Mutating a nanobody against a BlaI/MecI/CopY family regulator

The target, a BlaI/MecI/CopY family transcriptional regulator (possibly a single domain) from unclassified Candidatus Bathyarchaeota: MSTSIQTLTQTKVKVLQPSEPTGRKEEYPTLSLPPNASCPDVIVELLKTDWGRKAPRTLNEIMEAMKLNALHYPKGTVSGRLADMTKKGVLRRIQTERGYGYILIKP

The starting binder, a 117-residue nanobody: QVQLQESGGGLVQPGGSLRLSCAASGSDLSNVHIGWYRQAPGKQREPVAISLPGGGKAYAEPVKGRFTISRDNAQNKVYLQMNSLKPEDTAVYYCWLLNVEKYSESWGQGTQVTVSS

The site spans the target's helical Arg53 and Lys54, the loop residues Ala55 and Pro56, and a largely hydrophobic surface of Ile94, Ile103, Leu104, Ile105 and Pro107, along with Arg92. Both chains are numbered sequentially, without an antibody scheme. Every structure and binding outcome here is a computational prediction, and none has been measured. Each mutant is made from and compared with the template, the best design so far.

Q: The binder's Tyr103, in CDR3, rests against target Leu104, Ile105 and Pro107. What does glutamine in its place do?

A: Predicted affinity falls sharply, and no reliable binding pose emerges. A flexible, polar amide probably cannot cover this nonpolar patch as the ring does.

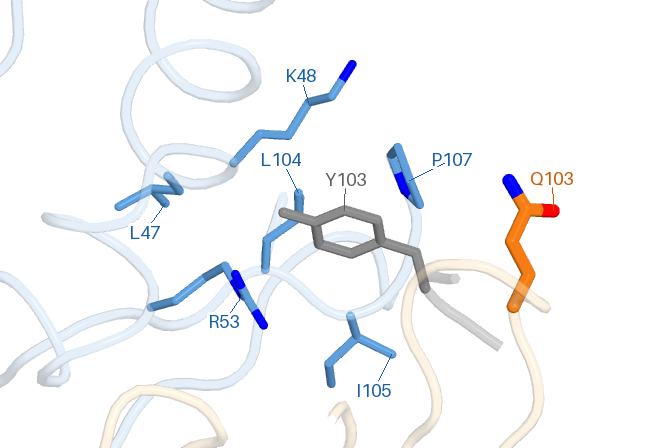
Glutamine (new side chain, orange) in place of Tyr103 (old, gray), with target residues in blue, including Leu104, Ile105 and Pro107. Only one of the repeated predictions is pictured each time, with dashes for its possible hydrogen bonds; a bond that most other predictions lack is treated as absent in the text.

Q: How does leucine fare in place of Tyr103, whose ring meets those same target residues?

A: It comes out far behind in the prediction, with no dependable placement. Hydrophobicity alone seems insufficient, so the ring's reach and flat face may matter.

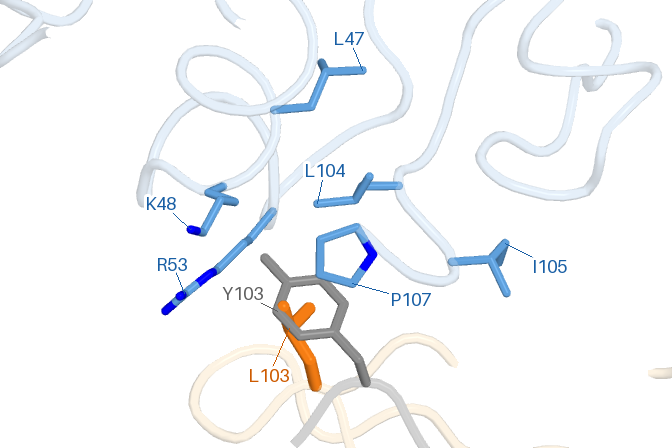
Leucine in place of Tyr103, with target Leu104, Ile105 and Pro107.

Q: Leu52 in CDR2 touches target Ala55 and Pro56, while Glu105 in CDR3 forms a salt bridge with target Arg92. What about tyrosine in place of Leu52 plus methionine in place of Glu105?

A: Predicted binding is much weaker, and the pose is uncertain. Methionine cannot form the salt bridge and tyrosine might crowd the target loop, but their effects cannot be separated.

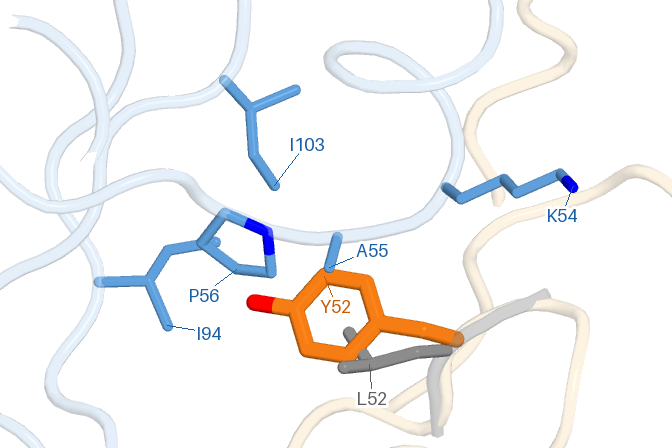
Tyrosine in place of Leu52, overlaid on the template's pose, with target Ala55 and Pro56.

Q: Ala58 in CDR2 only grazes target Ile94 and Gln95. What happens with leucine in its place?

A: Predicted affinity rises, and this mutant becomes the template. Leu58 lies against target Pro56 and Thr96, probably burying surface beyond the reach of alanine's methyl group. Elsewhere, binder Lys64 meets target Glu97 and binder Leu98 reaches target Ile103, while framework Tyr37 loses touch with target Arg92.

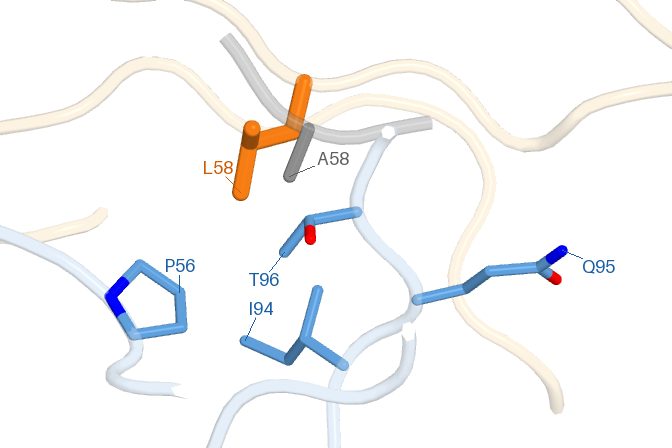
Leucine in place of Ala58, with target Pro56, Ile94, Gln95 and Thr96.

Q: Binder Tyr103 covers target Leu104, Ile105 and Pro107. What does phenylalanine do in its place?

A: Predicted affinity is about level, so the template keeps tyrosine. Phe103 contacts target Lys48, Arg53, Leu104 and Pro107. Binder Glu101 gains a salt bridge to target Arg53 and binder Tyr37 returns to target Arg92, while binder Lys64 stops packing against target Glu97. The ring appears to matter more than its hydroxyl.

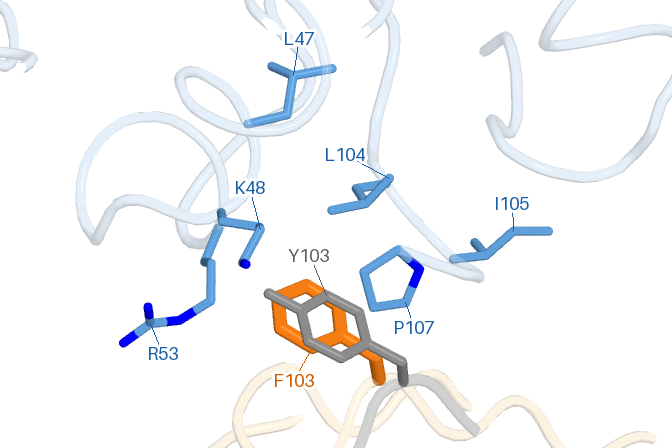
Phenylalanine in place of Tyr103, with target Lys48, Arg53, Leu104 and Pro107.

Q: What follows from serine in place of binder Leu58, which sits against target Pro56 and Thr96?

A: The predicted effect is negative, and leucine stays. Ser58 hydrogen-bonds to the backbone of target Gln95, but binder Lys64 loses its packing and salt bridge with target Glu97. The new bond apparently does not repay the lost contacts.

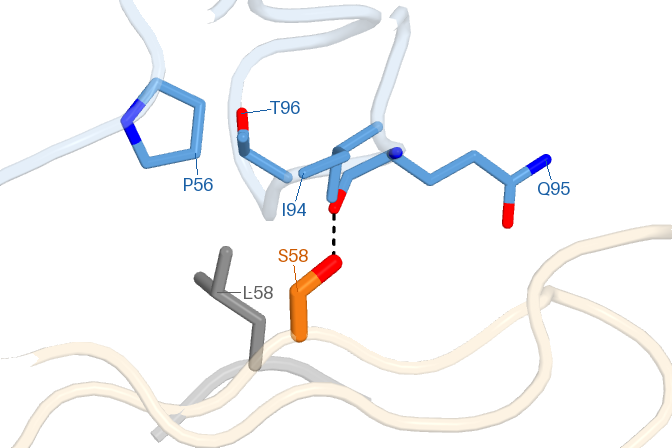
Serine in place of Leu58, with target Pro56, Gln95 and Thr96.

Q: In CDR3, Val100 leans on target Arg53, and Tyr103 on target Leu104, Ile105 and Pro107. What about aspartate in place of Val100 with arginine in place of Tyr103?

A: Predicted affinity falls steeply, leaving no trustworthy pose. Both mutations put charges where uncharged side chains pack, which may be costly, and either could be responsible.

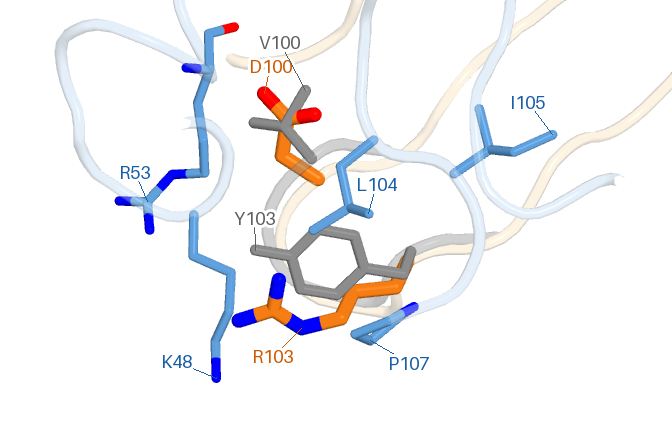
Aspartate in place of Val100 and arginine in place of Tyr103, overlaid on the template's pose, with target Arg53, Leu104 and Pro107.

Q: What does lysine alone do in place of binder Tyr103, the partner of target Leu104, Ile105 and Pro107?

A: The predicted effect is strongly negative, and the binder cannot be placed reliably. Lysine lacks the ring, and nearby target Lys48 and Arg53 may repel its positive charge.

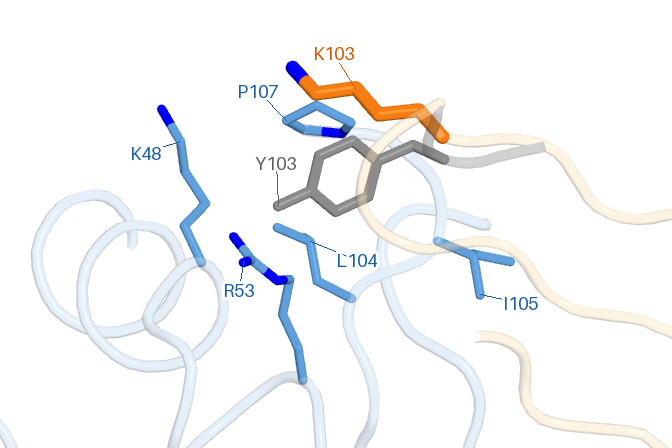
Lysine in place of Tyr103, overlaid on the template's pose, with target Lys48, Arg53 and Leu104.

Q: Binder Glu105 pairs with target Arg92. How does lysine fare in its place?

A: Predicted binding is far weaker, with no convincing pose. Reversing the charge probably turns attraction to the arginine into repulsion.

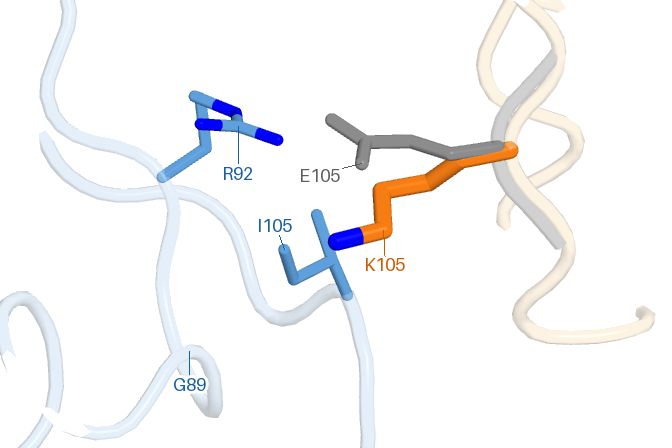
Lysine in place of Glu105, overlaid on the template's pose, with target Gly89, Arg92 and Ile105.

Q: What happens with tryptophan in place of binder Val100, which touches target Arg53?

A: This mutant comes out behind in the prediction and is dropped. Trp100 still touches Arg53, but the pose shifts. Target Ile103 loses binder His33 and Leu98 while gaining binder Trp96, and binder Lys64 no longer packs against target Glu97. The bulky indole seems to displace neighboring contacts.

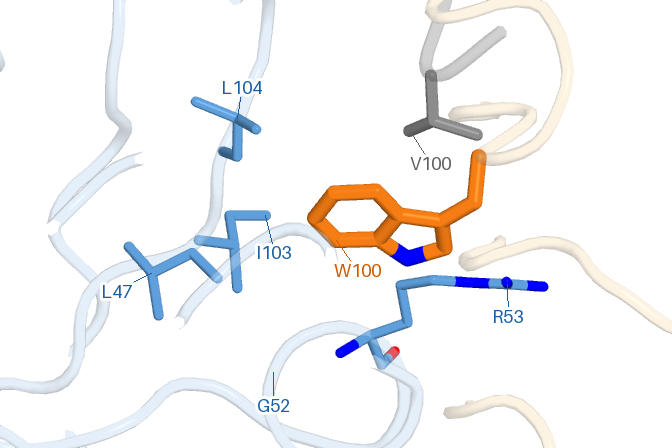
Tryptophan in place of Val100, with target Arg53 and Ile103.

Q: In CDR3, Leu98 contacts target Ile103 and Ile105, and Val100 contacts target Arg53. What about phenylalanine in place of Leu98 together with serine in place of Val100?

A: Predicted binding is stronger, and both mutations enter the template. Phe98 lies on the same isoleucines, while Ser100 stays against target Arg53 and adds a hydrogen bond to its backbone. Packing between binder Lys64 and target Glu97 is lost. The broader hydrophobic side chain, the new bond or both may account for the gain.

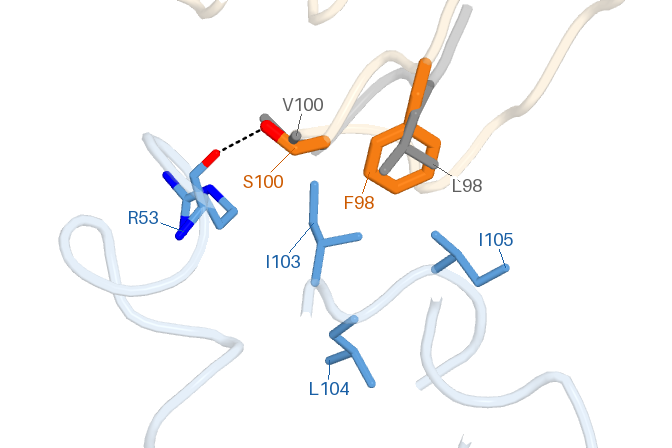
Phenylalanine in place of Leu98 and serine in place of Val100, with target Arg53, Ile103 and Ile105.

Q: His33 in CDR1 hydrogen-bonds to the backbone of target Arg53. What does tyrosine do in its place?

A: It comes out ahead in the prediction and is carried forward. Tyr33 hydrogen-bonds to the backbone of target Arg53 and Ala55, and rests against target Arg53 and Ile103. Tyrosine plausibly suits this mixed surface by offering a hydroxyl to the exposed backbone and a ring to the side chains.

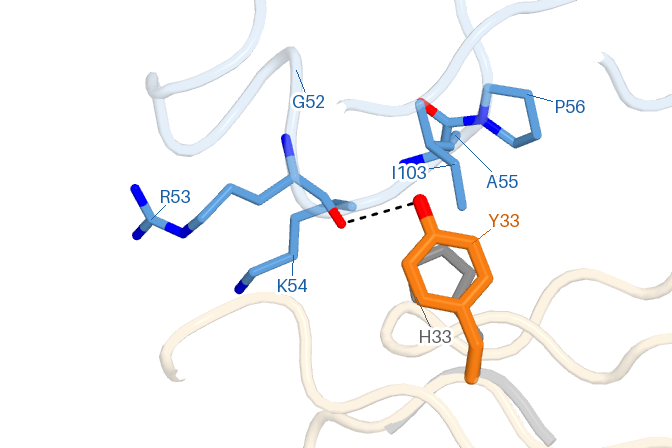
Tyrosine in place of His33, with target Arg53, Ala55 and Ile103.

Q: Binder Tyr103 now touches target Leu104 and Pro107. What follows from aspartate in its place?

A: Predicted affinity falls, so tyrosine remains. Asp103 keeps contact with target Pro107 and forms a salt bridge with target Arg53, but loses Leu104. That bridge may partly offset the missing ring, and the template's added contacts may also help preserve the pose.

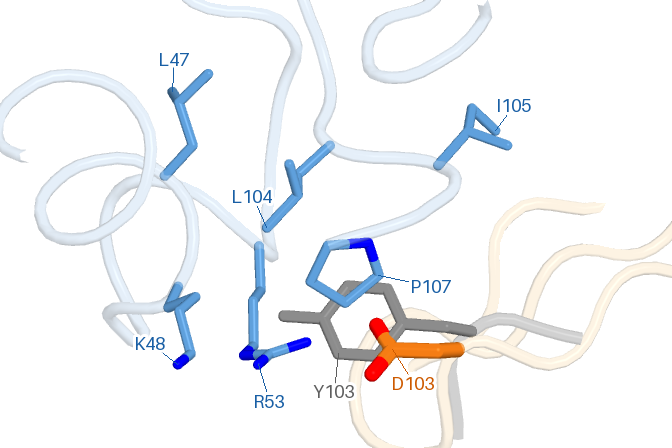
Aspartate in place of Tyr103, with target Arg53, Leu104 and Pro107.

Q: Binder Tyr33 bonds to the target backbone at Arg53 and Ala55 and lies against target Arg53 and Ile103. How does threonine fare in its place?

A: The prediction puts it far behind. Thr33 makes no consistent contact with the target, and binder Ser100 also loses its backbone bond to target Arg53. Threonine has a hydroxyl but is probably too short to deliver it.

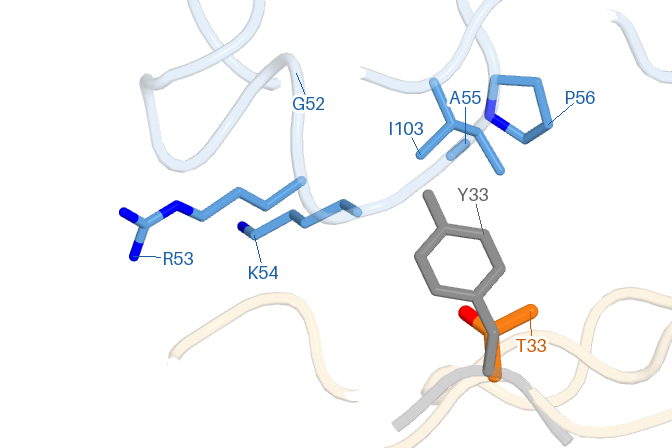
Threonine in place of Tyr33, with target Arg53, Ala55 and Ile103.

Q: What happens with aspartate in place of binder Phe98, which covers target Ile103 and Ile105?

A: There is a large fall in predicted affinity, and no clear pose. A carboxylate here would probably have to shed water beside isoleucine side chains that offer it no polar partner.

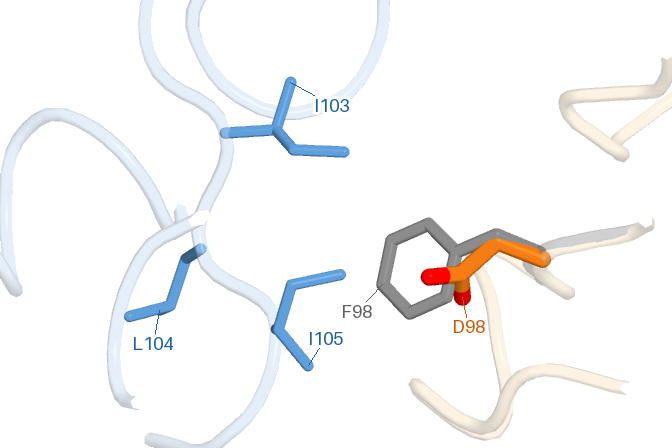
Aspartate in place of Phe98, overlaid on the template's pose, with target Ile103, Leu104 and Ile105.

Q: Binder Leu58 meets target Pro56 and Thr96. What does isoleucine do in its place?

A: Predicted binding is essentially unchanged, and the template retains leucine. Ile58 keeps both contacts and adds target Ile94. Hydrophobic bulk seems to count more here than where the side chain branches.

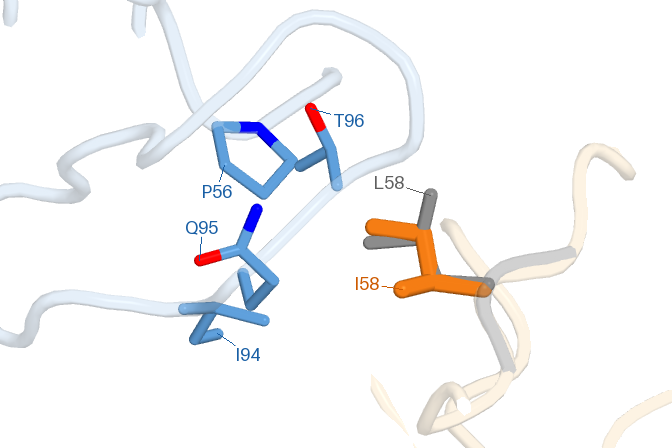
Isoleucine in place of Leu58, with target Pro56, Ile94 and Thr96.

Q: What about tryptophan in place of binder Glu105, the salt-bridge partner of target Arg92?

A: The predicted effect is heavily negative, the pose is unresolved, and glutamate stays. Loss of the charge pair is the likely cause, as it is common to the methionine, lysine and tryptophan mutants at this position.

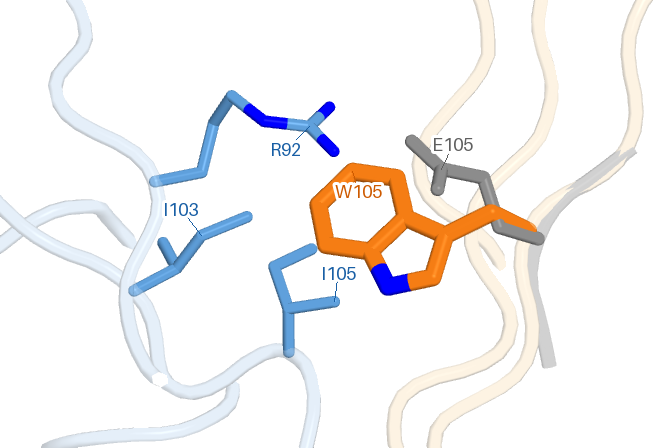
Tryptophan in place of Glu105, overlaid on the template's pose, with target Arg92, Ile103 and Ile105.

The best design overall has tyrosine in place of His33, leucine in place of Ala58, phenylalanine in place of Leu98 and serine in place of Val100. Its predicted binding is much stronger than that of the starting nanobody, and its interface is modelled with confidence.

Its sequence: QVQLQESGGGLVQPGGSLRLSCAASGSDLSNVYIGWYRQAPGKQREPVAISLPGGGKLYAEPVKGRFTISRDNAQNKVYLQMNSLKPEDTAVYYCWLFNSEKYSESWGQGTQVTVSS

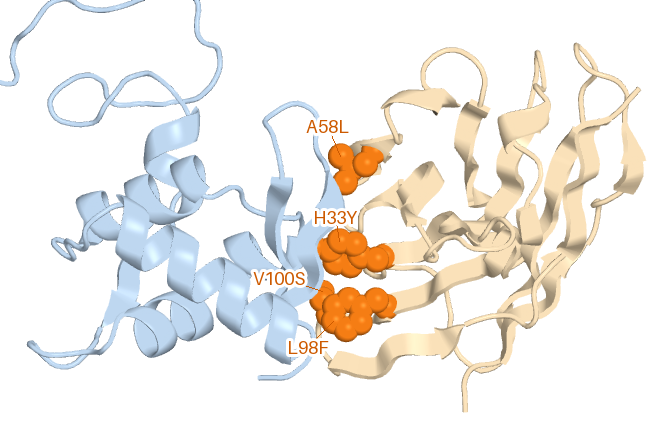
The final complex, with the target pale blue, the binder pale orange and the side chains that differ from the start as orange spheres.

For this target, the predictions favor hydrophobic packing combined with well-placed polar contacts. Around target Arg53 and Ala55, they favor binder side chains that reach the backbone: tyrosine at 33 and a small serine at 100. Over target Ile103 and Ile105 they favor a hydrophobic residue at 98, though phenylalanine there and serine at 100 show their gain only as a pair. Binder position 58 does best with leucine or isoleucine, 103 with tyrosine or phenylalanine, and 105 with glutamate facing target Arg92. Binder Ile50, Leu52, Pro53 and Trp96 complete the interface against target Ile94, Pro56, Lys54 and Ile103 respectively, but none is tested alone.

In the binder, the predictions disfavor a short side chain at 33 or 58, a negative charge at 98, tryptophan's bulk at 100, losing the aromatic ring at 103, and giving up the salt bridge at 105.